The target is Cys-tRNA(Pro)/Cys-tRNA(Cys) deacylase from Micrococcaceae.

Target sequence: MSTAARTASPALQLLLETGIWHRVYTYDHKVSDQGFGYEAAEKLQIAPERIYKTLLVESSERELANAVVAVADMLNLKRLAAALGTKRVEMANPNVAQQKTGYVLGGISPLGQKTQLPIVVDASVEPHDTIWISGGRRGLSIEIRADDFLRITSATVADISR

Starting minibinder: MTDLEIVEKVLKELYEELKKIGSKKIRKKVIEDKEQYLLEYVQHSEKGKELYEFIEEVIELFLN

In silico complex, binder last:
Amino acid sequence: MSTAARTASPALQLLLETGIWHRVYTYDHKVSDQGFGYEAAEKLQIAPERIYKTLLVESSERELANAVVAVADMLNLKRLAAALGTKRVEMANPNVAQQKTGYVLGGISPLGQKTQLPIVVDASVEPHDTIWISGGRRGLSIEIRADDFLRITSATVADISR
Amino acid sequence: MTDLEIVEKVLKELYEELKKIGSKKIRKKVIEDKEQYLLEYVQHSEKGKELYEFIEEVIELFLN
Repeated sequence: MSTAARTASPALQLLLETGIWHRVYTYDHKVSDQGFGYEAAEKLQIAPERIYKTLLVESSERELANAVVAVADMLNLKRLAAALGTKRVEMANPNVAQQKTGYVLGGISPLGQKTQLPIVVDASVEPHDTIWISGGRRGLSIEIRADDFLRITSATVADISR
Repeated sequence: MTDLEIVEKVLKELYEELKKIGSKKIRKKVIEDKEQYLLEYVQHSEKGKELYEFIEEVIELFLN
């Protein structure tokens, strides 16, 4: 048996080591049949406004950053650029996103990434007690307190959704 | 629907929308918005690497 399967992911290992309250949710992952990445929301019956996707962007200076926005929303690239203090950002090449985070596509977590990158979290997170984020692989989601999430990531909070 | 079928549907809808738009400024804005939607999608897809290349090729054709 793979002992690595017990630890599940770098994100879960980080939460276990820090003692941060969290809940682990699993579901049977299948090839997406809805096309827009709402699989966790549907399978776990959680409002899409409470589930946060992690998107990788690349600045005009060729530096990567994480944007964390609700799955119900799209990223506002101009506001993200302003929050990062850069002229422009664009969606990162998926190969680079996977390589730099150490996660597979569809499973990118903002926690425990291989490379330490800036994180900007959408202001929609502020009224929530808890949110759901990727646990680092398909079919694995983590519920975490929003305030703990912001603290552990040292995230900048800004209005970056549209 | 599969990830490819969804990407193809979105690109087809973009093509049909662009036929109704004469302004190059408006066309570029519409193309860029739909491209962003697709690029966010592929970061959530196991097939995102292949889909990324396909999307970029088609988007480049629309920008001409």

Every structure and binding outcome here comes from computation, not from experiment.

## Design 1: position 43

What does Q to I at position 43 of the binder do?

Prediction: The mutation is deleterious. Q43, in the binder's second helix, hydrogen bonds to the backbone of target L56 and A92. Isoleucine keeps a main-chain bond to target G106 and packs against P94 and I108, but its side chain cannot hydrogen bond, which probably explains the loss. Binder E46 also loses its salt bridge to target R138. The starting design remains the parent.

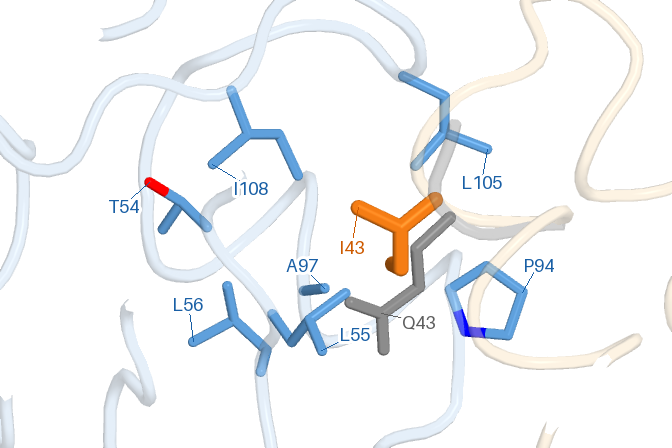
Q to I at position 43 near target L56, P94 and I108, with the old side chain gray, the new one orange and target residues blue. Each close-up shows one of several predicted models, with close polar atoms joined by dashes; some don't hold up in repeat predictions, and the text doesn't count them.

## Design 2: positions 37, 45, 46 and 52

What happens with Y to F at position 37, S to A at 45, E to W at 46 and Y to E at 52?

Prediction: Binding is greatly reduced. In the parent, Y37 rests on target M74, S45 grazes L105 and G106, E46 pairs with R138, and Y52 lies against N93 and P94. The variant has no reliable pose, and no single mutation can be blamed.

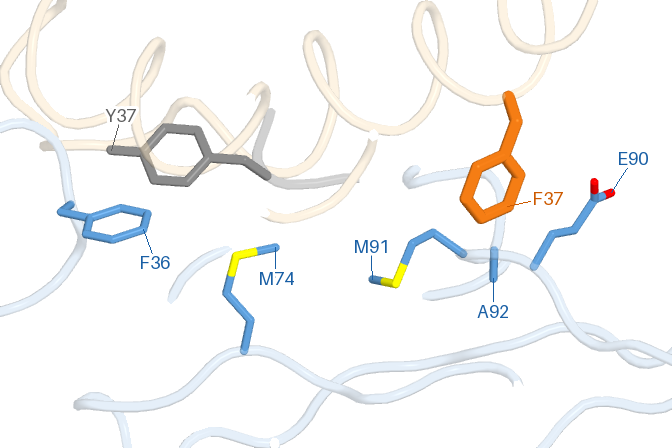
Y to F at position 37, overlaid on the parent's pose near target M74 and M91.

## Design 3: positions 1, 33, 46 and 52

How about M to S at position 1, D to S at 33, E to A at 46 and Y to R at 52?

Prediction: The calculation strongly disfavors this set, and cannot place the binder with confidence. M1 had little contact, but binder D33 and E46 formed salt bridges with target R162 and R138. Removing those acids and the Y52 ring may together cost too much.

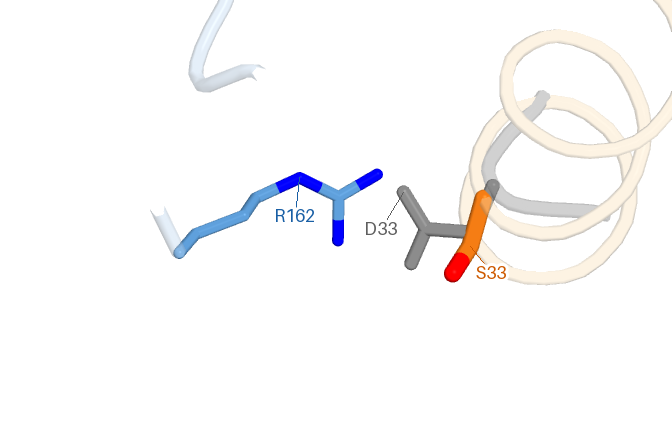
D to S at position 33, overlaid on the parent's pose beside target R162.

## Design 4: position 49

What follows from K to V at position 49?

Prediction: Binding is improved. In the binder's third helix, K49 packs against target N95, while valine reaches both N95 and P94. A compact, nonpolar side chain plausibly suits the proline ring better than a flexible, charged one. This design becomes the parent.

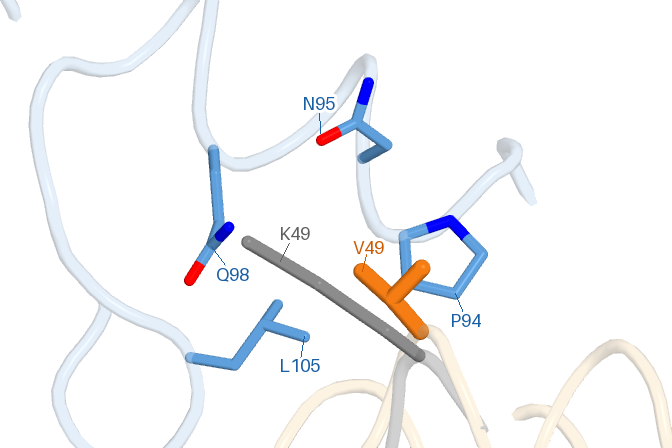
K to V at position 49, with target P94 and N95.

## Design 5: position 33

Does D to E at position 33 matter?

Prediction: The mutation is about neutral. Either acid forms the salt bridge from the second helix to target R162, so the extra length seems to be tolerated. The parent keeps aspartate.

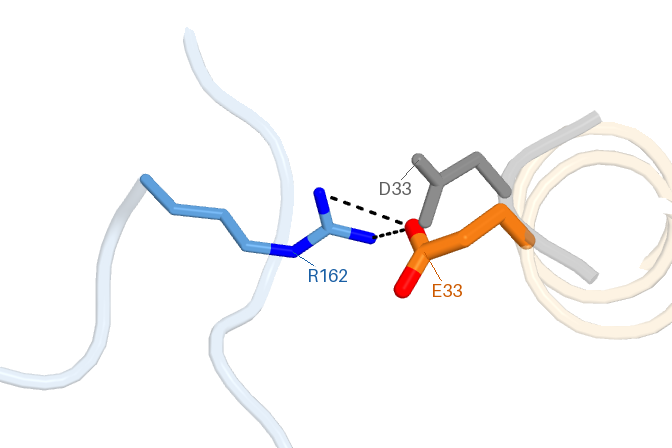
D to E at position 33, beside target R162.

## Design 6: position 40

What is the effect of E to F at position 40?

Prediction: It sharply diminishes binding, and no dependable pose emerges. Binder E40 forms a salt bridge with target K53, hydrogen bonds to the L75 backbone, and packs against L55, M74 and M91. Phenylalanine might seem to suit those nonpolar neighbors, but it is bulkier and can make neither polar interaction.

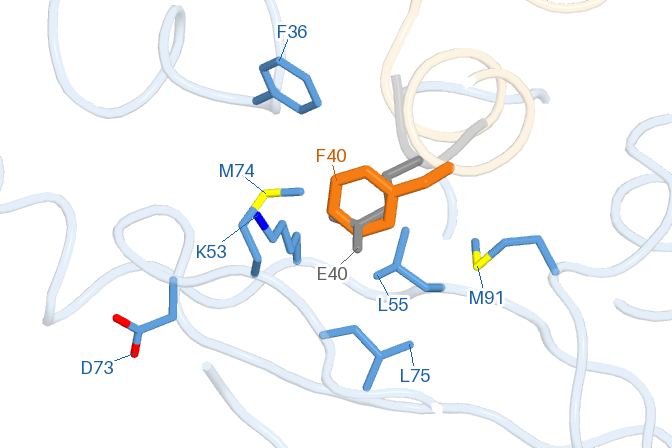
E to F at position 40, among target K53, L55, M74, L75 and M91.

## Design 7: position 40

And E to R at position 40?

Prediction: Arginine is highly deleterious, also leaving the pose uncertain. It would bring a long, positive side chain to the spot where glutamate pairs with target K53, probably turning attraction into repulsion.

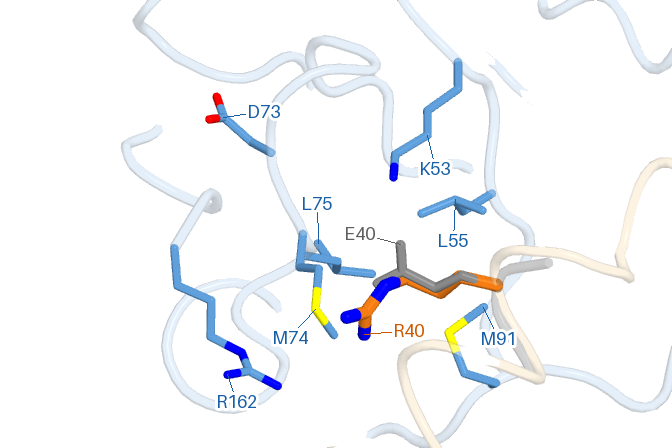
E to R at position 40, overlaid on the parent's pose near target K53 and L75.

## Design 8: position 40

What about E to Q at position 40?

Prediction: Binding is reduced. Glutamine retains the bond to the target's L75 backbone and the packing on M74 and M91, but loses K53 and L55. The pose shifts: binder D33 leaves target R162, and binder Q36 moves toward target E90 and M91. Since glutamine has nearly glutamate's shape, the charge itself appears to matter.

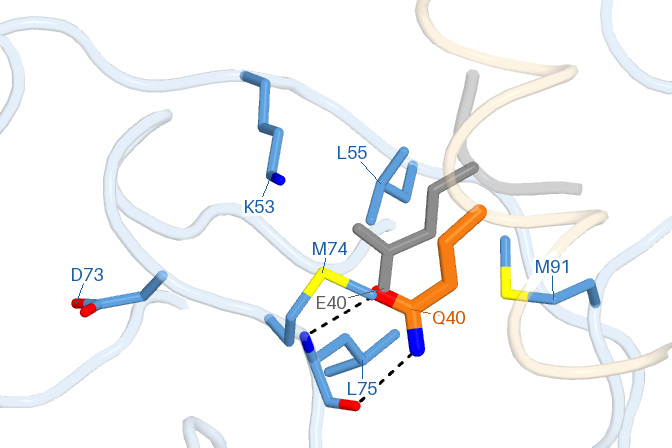
E to Q at position 40, with target K53, M74, L75 and M91.

## Design 9: positions 3, 43, 44 and 48

How does the binder fare with D to Y at position 3, Q to M at 43, H to N at 44 and G to Y at 48?

Prediction: The combination is disfavored. Y3 gives up the parent's salt bridge to target R138 for H29 and V31. M43 packs among target L55, L56, M91 and I108 but loses glutamine's hydrogen bonds. N44 trades packing on target F36 and K53 for a bond to the T54 backbone, while Y48 reaches A92 and P94. The losses at position 43 echo design 1, though their share is not isolated.

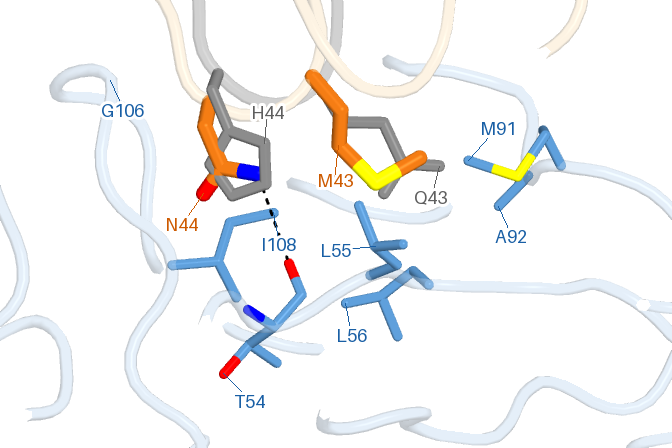
Q to M at position 43 and H to N at 44, near target T54, L56 and A92.

## Design 10: positions 39, 40, 46 and 49

What comes of L to W at position 39, E to V at 40, E to P at 46 and V to A at 49?

Prediction: Binding falls steeply. W39 extends leucine's contact with target M91 to L55, L56 and A92. V40, however, loses the polar links to target K53 and L75, A49 loses P94, and P46 remains peripheral. Binder K29 also comes near the like-charged target R162. Losing E40 is a likely contributor, given the single mutations there.

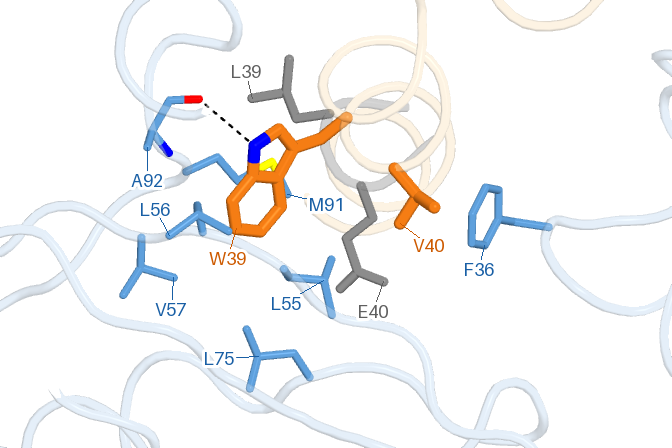
E to V at position 40 and L to W at 39, near target L55, M91 and A92.

## Design 11: position 45

What does S to L at position 45 bring?

Prediction: Leucine diminishes binding. This residue sits in the loop after the binder's second helix, and both side chains only brush target L105 and G106. The contacts do not explain the drop.

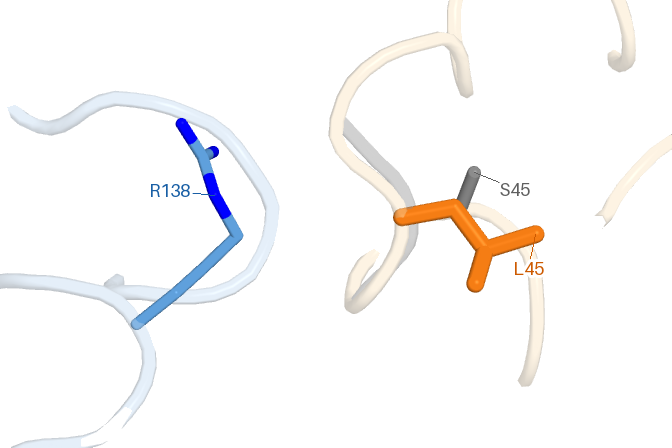
S to L at position 45, with target R138.

## Design 12: position 57

Does E to K at position 57 make a difference?

Prediction: Binding is essentially unchanged. Neither residue makes lasting contact with the target from this spot in the third helix, which probably explains why reversing the charge matters little. The parent stays as it is.

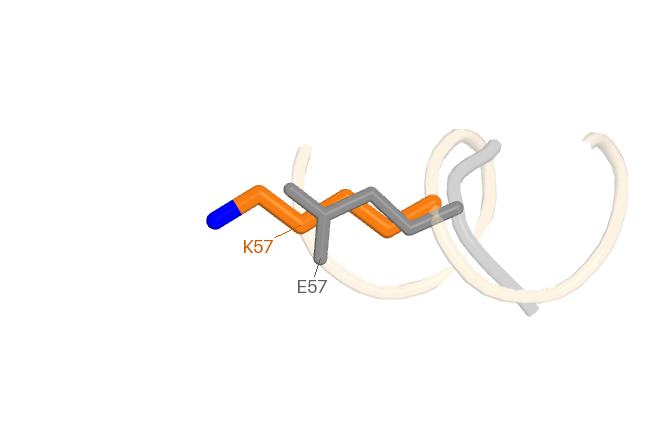
E to K at position 57, with no target residue close enough to draw.

## Design 13: position 33

What happens with D to Y at position 33?

Prediction: The mutation is strongly deleterious. Tyrosine loses the salt bridge to target R162 and finds no steady partner. Binder Q36 also loses its hold on target M74 and L75, and binder E35 approaches the like-charged target E90. The acid may help keep this stretch of helix seated.

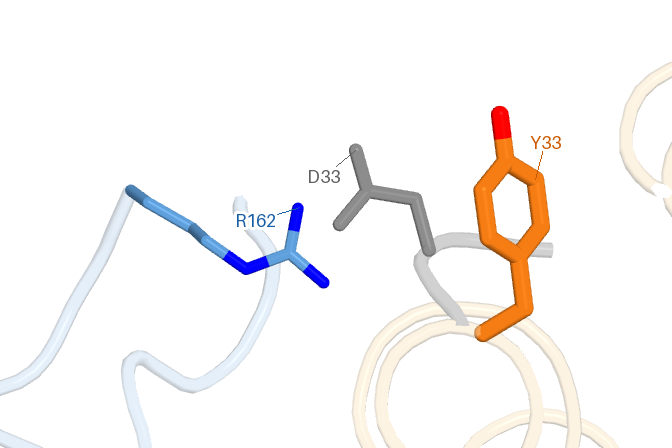
D to Y at position 33, beside target R162.

## Design 14: position 44

What is the result of H to G at position 44?

Prediction: Glycine boosts binding. H44, at the end of the second helix, packs against target F36 and K53, whereas glycine makes only glancing contacts. Binder I6 gains contact with target D33, and binder Y41 loses target F36. These changes offer no clear explanation, though glycine may relieve crowding or ease the turn into the loop. This design is the new parent.

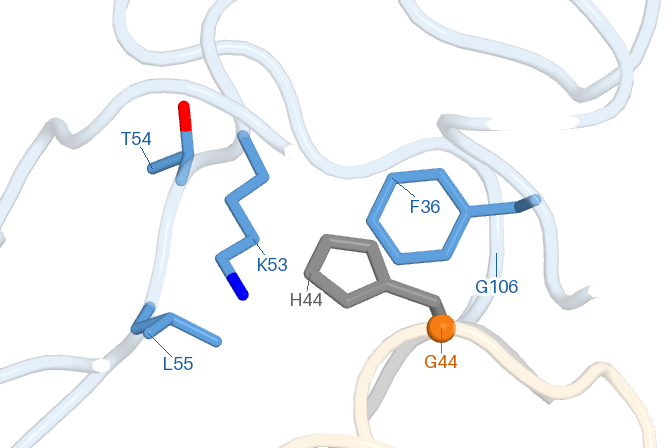
H to G at position 44, near target F36, K53 and G106.

## Design 15: positions 8, 33, 36 and 42

How do E to K at position 8, D to E at 33, Q to H at 36 and V to I at 42 work together?

Prediction: The calculation favors the set. H36 preserves glutamine's packing on target M74 and L77 and its hydrogen bonds to R162 and the L75 backbone, while adding packing on M91. E33 keeps the R162 salt bridge, K8 has no steady contact, and I42 stays marginal. Elsewhere, binder Q43 gains target M91, and binder E46 gains H29 and V31. Histidine is a plausible contributor, but is never tested alone. All four mutations carry forward.

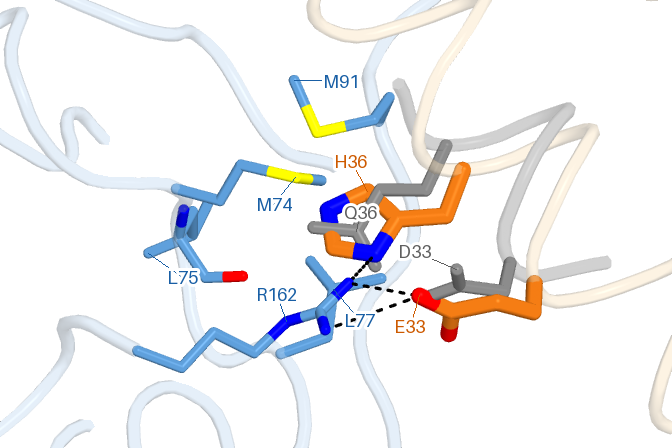
Q to H at position 36 and D to E at 33, with target M74, L75, L77, M91 and R162.

## Design 16: position 45

What does S to Y at position 45 do?

Prediction: Binding is reduced. Serine only skims target L105, while tyrosine packs on Q34 and G35 and hydrogen bonds to the G35 backbone. The added contacts do not account for the result. As leucine is also disfavored, this binder loop may accommodate large side chains poorly.

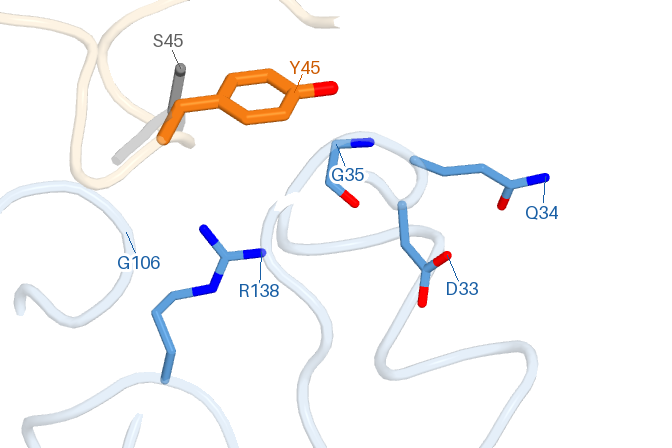
S to Y at position 45, near target Q34 and G35.

## The final design

Design 15 is the best overall, with a confidently modelled interface and predicted binding far better than the start's. It carries K8, E33, H36, I42, G44 and V49.

Final sequence: MTDLEIVKKVLKELYEELKKIGSKKIRKKVIEEKEHYLLEYIQGSEKGVELYEFIEEVIELFLN

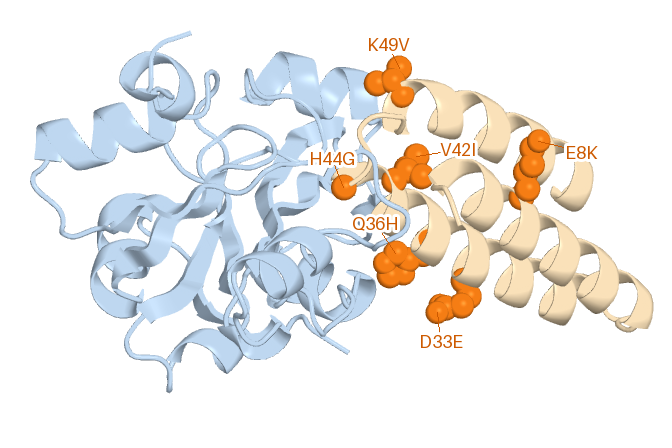
The final complex, with the target pale blue, the binder pale orange and side chains that differ from the start as orange spheres.

## What the target wants

The predictions favor a second helix that combines packing with well-placed polar groups. They call for glutamate at binder position 40, facing target K53 and the L75 backbone; glutamine at 43, bonding to the L56 and A92 backbone; and either acid at 33, paired with R162. Histidine or glutamine at 36 links target L75 and R162, while binder Y37 and L39 cover target M74 and M91.

Further along the binder, glycine is favored over histidine at 44, serine over larger residues at 45, and valine over lysine at 49. The best design also retains E46 against target R138 and Y52 against N93 and P94, though neither is tested alone.

The calculations argue against removing the negative charge at 33 or 40, trading the hydrogen bonds at 43 for nonpolar packing, or adding bulk at 45. Extra contacts alone do not ensure better predicted binding.